# Swapping side chains on a nanobody against a UspA domain

Our target is a UspA domain-containing protein from Reinekea.

Target sequence: MYQHILAPIDVSVPTIGEQILEKALFHLRYGNADITLLAVAPVKADENAIDEIRSQLMAFAEHHIAANEGRIHLKVSQGLPSDQVLKTATDIQAGAIFIGSHRGGGSQLGRPTLGSTAAKICSQAECDVVVVKAS

Starting nanobody, numbered sequentially along the chain: QVQLQESGGGLVQAGGSLRLSCAASGTTVSRNIVGWYRQAPGKEREFVAAIFLHGVTNYADSVKGRFTISRDNAKNTVYLQMNSLKPEDTAVYYCAVNAGDWWRLYEPDYWGQGTQVTVSS

Backbone model:
Amino acid sequence: MYQHILAPIDVSVPTIGEQILEKALFHLRYGNADITLLAVAPVKADENAIDEIRSQLMAFAEHHIAANEGRIHLKVSQGLPSDQVLKTATDIQAGAIFIGSHRGGGSQLGRPTLGSTAAKICSQAECDVVVVKAS
Amino acid sequence: QVQLQESGGGLVQAGGSLRLSCAASGTTVSRNIVGWYRQAPGKEREFVAAIFLHGVTNYADSVKGRFTISRDNAKNTVYLQMNSLKPEDTAVYYCAVNAGDWWRLYEPDYWGQGTQVTVSS
């Protein structure tokens, strides 16, 4: 069972974030895992934009934190998303990274494909990667 | 610079009530998760209550039903109403918030100076 799960969250698309978190919460409830929710600010974000992203992440997580006392942690970092996800996974010794397949609709043959961020994480992670399919 | 100033502590008899205040500057209480923590003599600091951005609240089991956390956004102030106080509630009470990269329920970044609450039997 995973002891620590990293779940990157795009605060601009909270419906996808909820689907990712719901899959990770199973391991918190039944598997004793801690969860870190990560938001990655763009490279060019100023301090006000980073503060807004932090507040959006807190707002996204608040009901989940309240329900799961002490086992959900939040992190905000700045940079290229795949790089920051991989770095954070190493820093917290994550057993798994739970990610979405892509940010928005791109498809080949009528099916979504992995976005470039997700593909890089799957290729380079040294822990398990769980790709949560959006519905 | 984030600054938190607690007030409202004091001496009260068991069964009594106190209301603590935490005035914040350098951060906006409605845009952060703000918590109350306490440390009794000889014990580790423990979580008491938190209020979240949209007014969701969370309480330690030992205070549920007796303590109420609330917020006045216009005054940038968080309150802890403490009713039915017990001698076991005697502690220094701290207001705290995270303003850095991490948020962890039990490890906030910025702390007030604390206010003493003493409950006599």

Every structure and binding effect here is a model prediction, and experiments might show something different.

## 1. H54K and V56L

After H54K and V56L, both in CDR2, the binder is predicted to bind about as before. Lysine still touches the target's E62 but loses the hydrogen bonds that histidine made there, along with the contact with A59. Leucine extends from the target's E62 to H63. Notice that placing a positive charge beside a glutamate produces no salt bridge here. We keep the starting design.

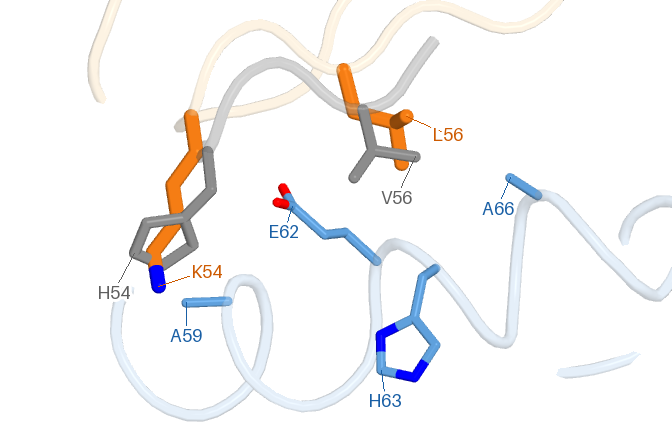
H54K and V56L beside target A59, E62, H63 and A66, with old side chains gray, new ones orange and target residues blue. Throughout, dashed lines are the polar contacts of just the one model drawn; some don't hold up in repeat predictions, and the text doesn't count them.

## 2. L53Y and H54K

The mutant with L53Y and H54K behaves as a weaker binder in the prediction. Tyrosine gains a hydrogen bond to the target's S55 but gives up A59, while lysine loses a hydrogen bond to E62. Since H54K was tolerated a moment ago, suspicion falls on the tyrosine, whose ring may fit this helix less well than leucine.

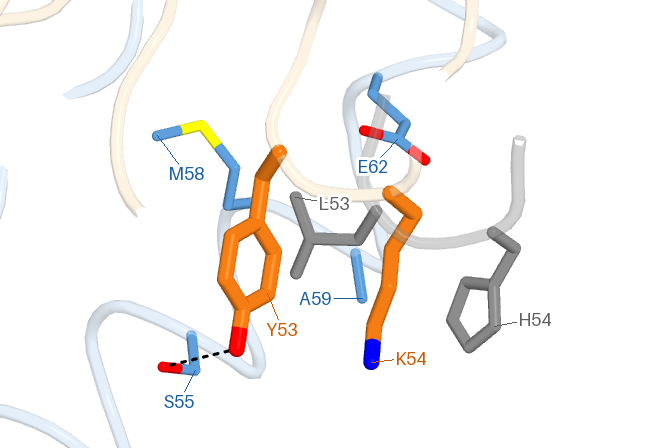
L53Y and H54K against target S55, M58, A59 and E62.

## 3. D101M and W103F

With D101M and W103F in CDR3, predicted binding improves greatly. Position 101 trades a salt bridge with the target's K75 for nonpolar contacts with I50 and V76. Phenylalanine at 103 meets the same target residues as tryptophan did: M58, I65 and L74. Both positions keep their backbone hydrogen bonds to the target's strand.

Covering nonpolar surface may be worth more than that salt bridge, or the smaller ring may sit more comfortably; we cannot divide the credit. We carry both swaps forward in the best design so far.

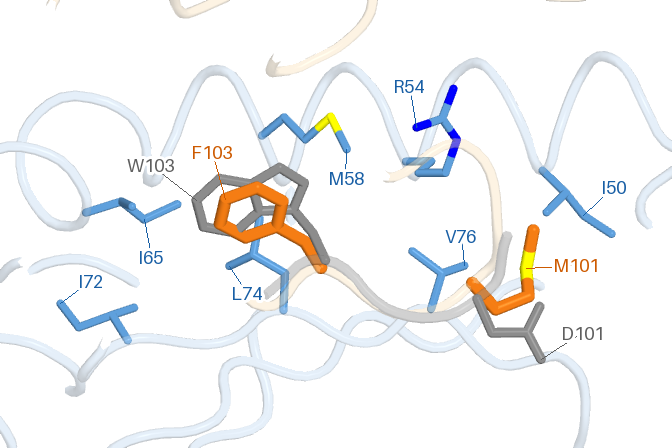
D101M and W103F among target I50, M58, I65, L74 and V76.

## 4. N58R and L105Q

After N58R in CDR2 and L105Q in CDR3, the binder is predicted to bind more loosely. Yet arginine adds a salt bridge to the target's E69, and glutamine adds a hydrogen bond to the backbone of G70. Elsewhere, some contacts disappear, including that of binder V56 with target H63. Polar groups must shed water to pair up, and perhaps these new bonds don't repay that cost. We leave both swaps behind.

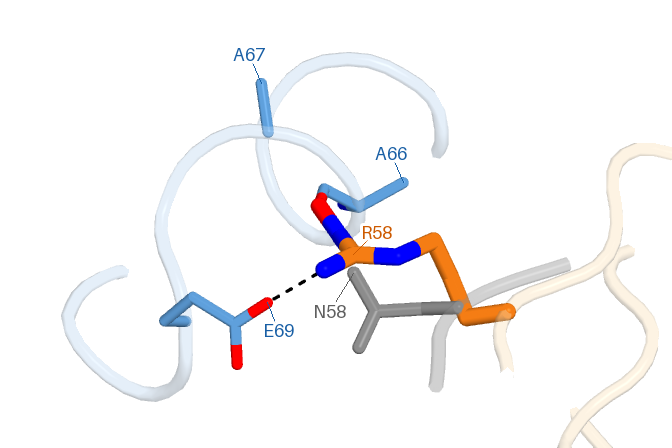
N58R near target A66, A67 and E69.

## 5. F103M and Y106H

The mutant carrying F103M and Y106H is modelled as an improved binder. Methionine keeps the target's M58 and L74, leaves I65 and reaches R54. Histidine stays against the target's G70 and hydrogen-bonds to the backbone of E69. Over in CDR2, binder H54 also picks up target S55 and M58.

A flexible side chain at 103 may settle better between helix and strand, although either swap could be responsible. This becomes the best design so far.

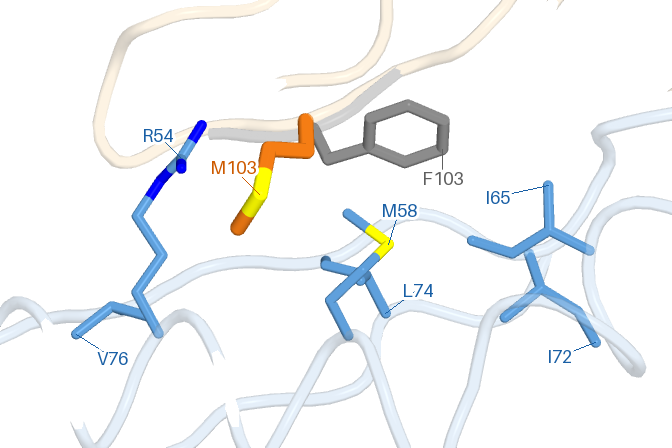
F103M surrounded by target R54, M58, I65, L74 and V76.

## 6. V56S and M101D

When it comes to V56S and M101D, predicted binding suffers. Serine gains a hydrogen bond to the target's E62 but loses H63. Aspartate keeps the backbone bond to the target's V76 without methionine's nonpolar contact, and the original salt bridge to K75 does not return. That fits a preference for a nonpolar residue at 101, though serine may share the blame.

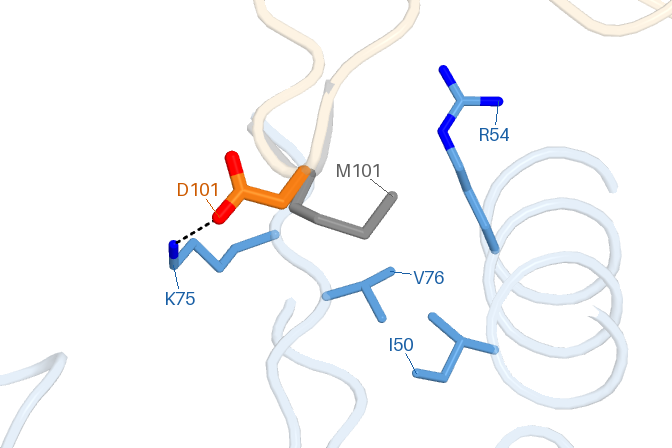
M101D near target I50, R54, K75 and V76.

## 7. W102Y and M103W

After W102Y and M103W, the binder is expected to bind far more loosely. Tyrosine loses the target's T36 and I92 and lies against L74 and K75. Tryptophan at 103 exchanges the target's R54 and M58 for I65. Further along CDR3, L105 lets go of target I65, and H106 of E69 and G70. One reading is that the bulky ring at 103 displaces the loop, but remember that its neighbor has changed too.

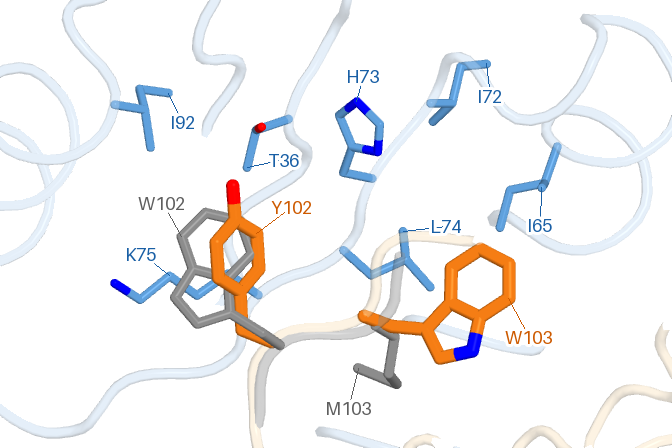
W102Y and M103W with target T36, I65, L74, K75 and I92.

## 8. I33L and H106D

The mutant with I33L and H106D is predicted to be about equivalent to the best design so far. In CDR1, leucine meets the target's M58 just as isoleucine did. Aspartate at 106 gives up the target's E69 and G70 and only grazes H73. So histidine's contacts look dispensable, which hints that F103M mattered more in mutant 5. We adopt neither swap.

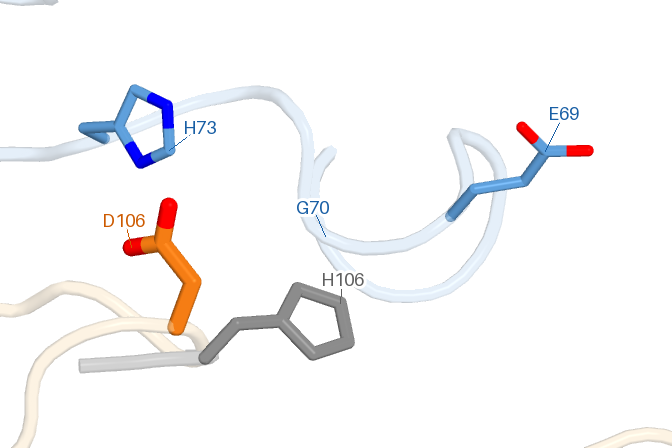
H106D beside target E69, G70 and H73.

## 9. G55T and L105D

As for G55T and L105D, predicted binding suffers badly. The model cannot place this mutant reliably, so we have no new contacts to read. Beforehand, binder G55 just brushes target E62, and L105 rests against target I65 and G70. A charge on that nonpolar patch could be costly, and threonine might strain a CDR2 turn that suits glycine. Both ideas remain conjecture.

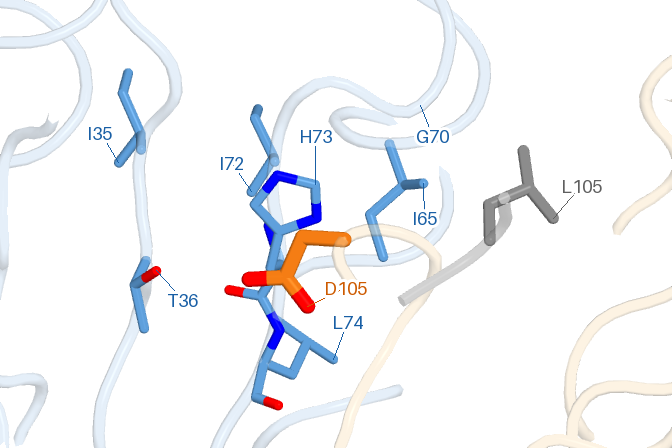
L105D, with the mutant laid onto the earlier design's pose, near target I65, G70, I72 and H73.

## 10. M101N and M103W

After M101N and M103W, the binder is predicted to hold on less tightly. Both new residues keep the target partners of the methionines they replace, so their own contacts don't explain the result. The losses lie nearby: binder N98 no longer bonds to target R54, and binder L105 leaves target I65. Tryptophan at 103 again accompanies a setback, though a polar residue at 101 may also contribute.

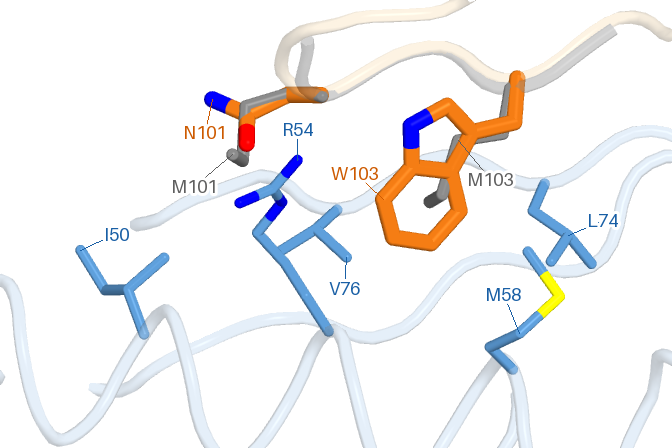
M101N and M103W among target I50, R54, M58, L74 and V76.

## 11. I33Y and L105Q

The mutant bearing I33Y and L105Q comes out of the prediction as a compromised binder. Tyrosine hardly reaches the target's M58, which isoleucine leaned against, and glutamine keeps the target's G70 but loses I65. Both swaps thin out nonpolar contact. We have now seen a polar residue at 105 fare poorly with different partners, which suggests that leucine is doing useful work.

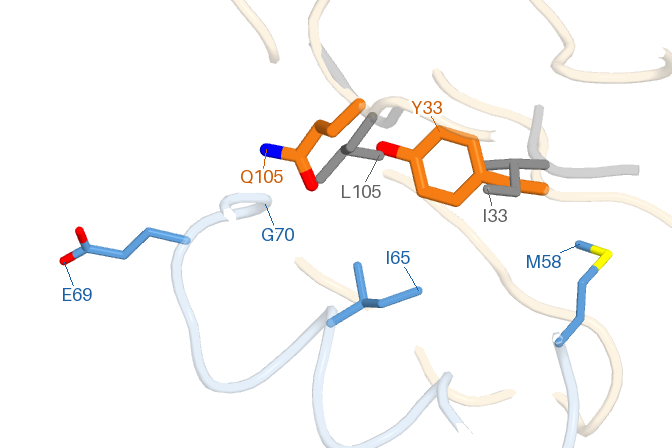
I33Y and L105Q near target M58, I65, E69 and G70.

## 12. H54N and N58W

With H54N and N58W, predicted binding is essentially unaffected. Asparagine preserves the hydrogen bonds to the target's E62 but drops histidine's contacts with S55, M58 and A59. Tryptophan spreads from the target's A66 onto E69 and G70. The loss and the gain may cancel, or neither may matter much. The best design so far stands.

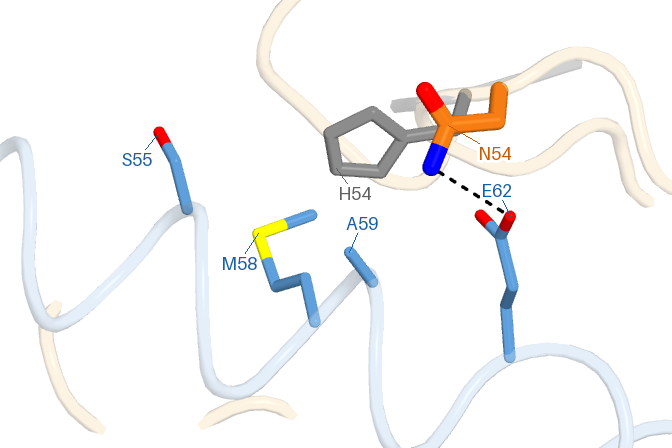
H54N facing target S55, M58, A59 and E62.

## 13. L53H and R104L

After L53H and R104L, the binder is expected to bind much more weakly. Histidine gains a hydrogen bond to the target's S55, but the backbone bond from position 53 to E62 is lost. Leucine at 104 touches the target's H73, as arginine did, while binder L105 loses target I65. As in mutant 2, a polar ring at 53 may be a poor substitute for leucine, although removing the arginine could matter too.

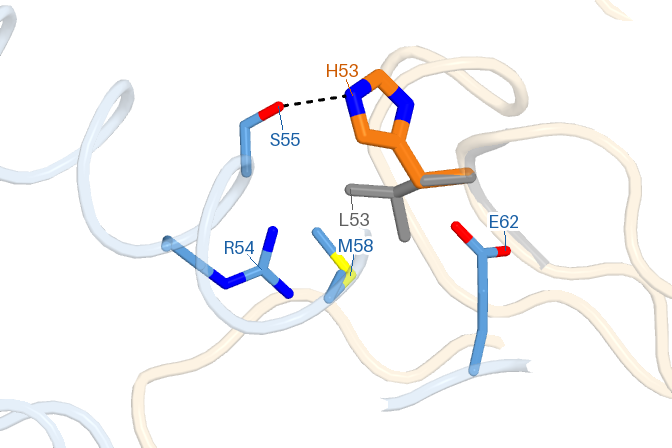
L53H beside target R54, S55, M58 and E62.

## 14. I33F and W102M

The mutant with I33F and W102M behaves in the model much like the best design so far. Phenylalanine reaches beyond the target's M58 to I65 and L74, while methionine keeps K75 but releases T36 and I92. Extra nonpolar contact in CDR1 may offset the loss in CDR3, or tryptophan's long reach may be optional. Neither swap goes forward.

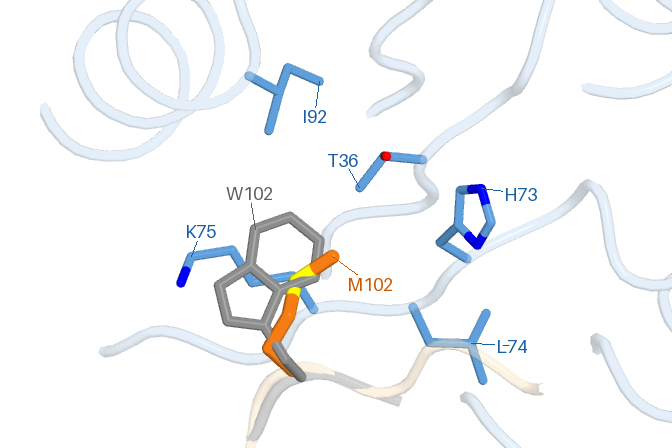
W102M near target T36, K75 and I92.

## 15. F52L and G100E

In the case of F52L and G100E, computed binding weakens. Leucine retains the target's M58 and E62 but falls short of I65. Glutamate keeps glycine's backbone bond to the target's R54 without adding a salt bridge. Binder N32 loses its hydrogen bond to R54, and binder L53 and H54 lose their backbone bonds to E62. Perhaps the phenylalanine, the glycine or both help hold the loops in position.

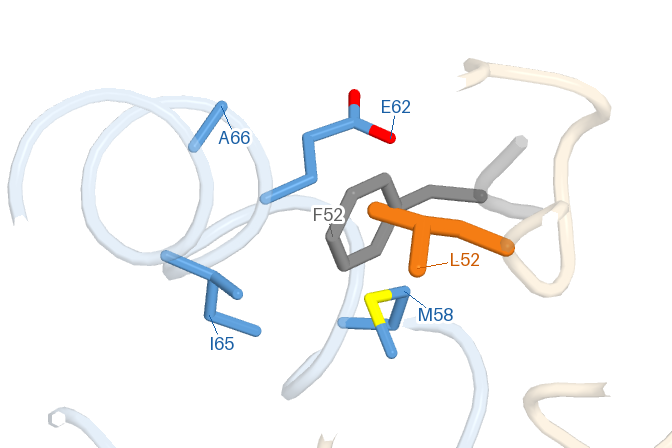
F52L against target M58, E62, I65 and A66.

## 16. W102Y and H106D

After W102Y and H106D, the binder is predicted to bind about as well as before. Tyrosine keeps only the target's K75, and aspartate again leaves E69 and G70 for a glancing touch on H73. We keep neither, but think back to mutant 7. Because W102Y is tolerated here, that large loss more plausibly comes from M103W, or from the pairing.

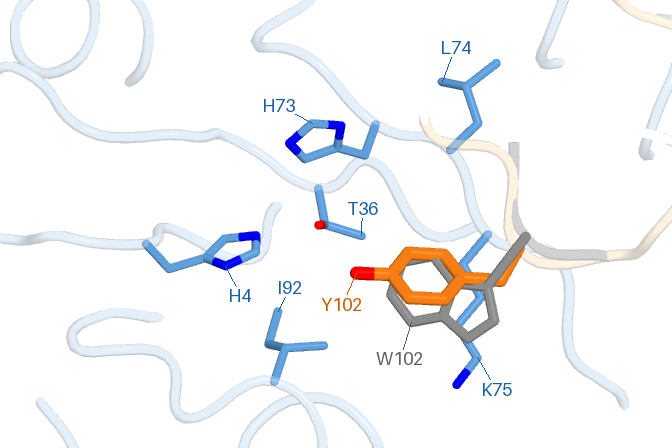
W102Y with target T36, H73, K75 and I92.

## 17. H54Y and M103L

The mutant carrying H54Y and M103L is predicted to match the best design so far. Tyrosine covers much the same stretch of target helix as histidine, bonding to the backbone of S55 while losing the side-chain bond to E62. Leucine reproduces methionine's contacts with the target's R54, M58 and L74, which suggests that moderate size and nonpolar character are what count at 103. Neither swap is kept.

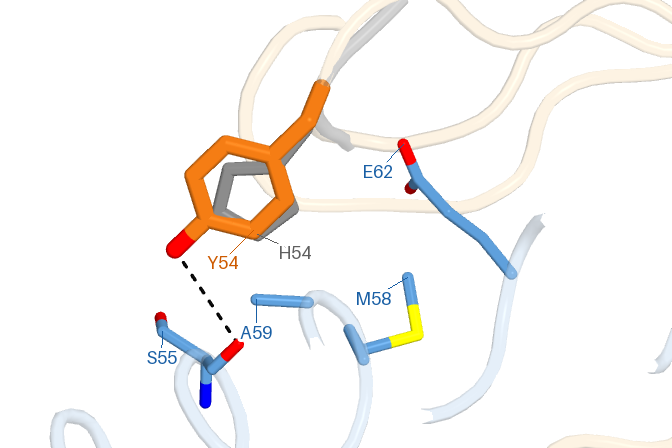
H54Y along target S55, M58, A59 and E62.

## What this target wants from a binder

The best design overall is mutant 5, which differs from the start by D101M, W103M and Y106H and is predicted to bind far better.

Final sequence: QVQLQESGGGLVQAGGSLRLSCAASGTTVSRNIVGWYRQAPGKEREFVAAIFLHGVTNYADSVKGRFTISRDNAKNTVYLQMNSLKPEDTAVYYCAVNAGMWMRLHEPDYWGQGTQVTVSS

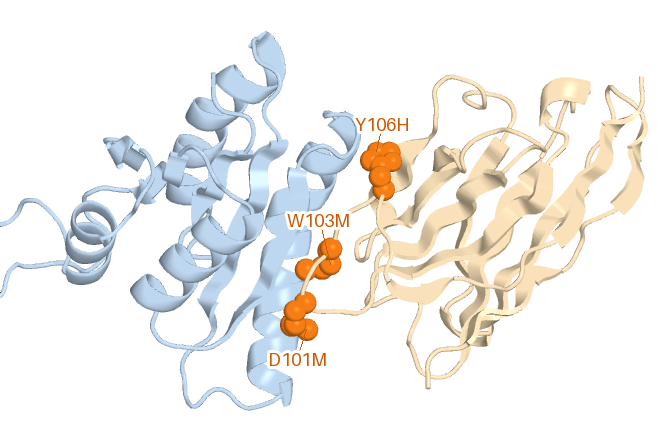
The final complex, with the target pale blue, the binder pale orange and side chains that differ from the start as orange spheres.

So what do we take away? The predictions favor a CDR3 whose backbone pairs with the target's strand, 101 with V76 and 103 with L74, and whose side chains there are nonpolar and moderate in size: methionine at 101, and methionine or leucine at 103. They also favor leucine at 105, against the target's I65 and G70.

On the helix, they favor keeping binder F52 and L53 by the target's M58, with CDR2 hydrogen-bonding to E62 and a nonpolar residue at binder position 33. Binder positions 54, 102 and 106 appear more forgiving.

They disfavor tryptophan at 103, polar or charged residues at 101 and 105, and polar rings at 53. Binder G55, G100 and R104 are safest left alone, since they change only in mutants predicted to be weaker. Because the swaps all come in pairs, each of these preferences is an inference. Taken together, the predictions favor well-fitted nonpolar contact over an extra hydrogen bond or salt bridge.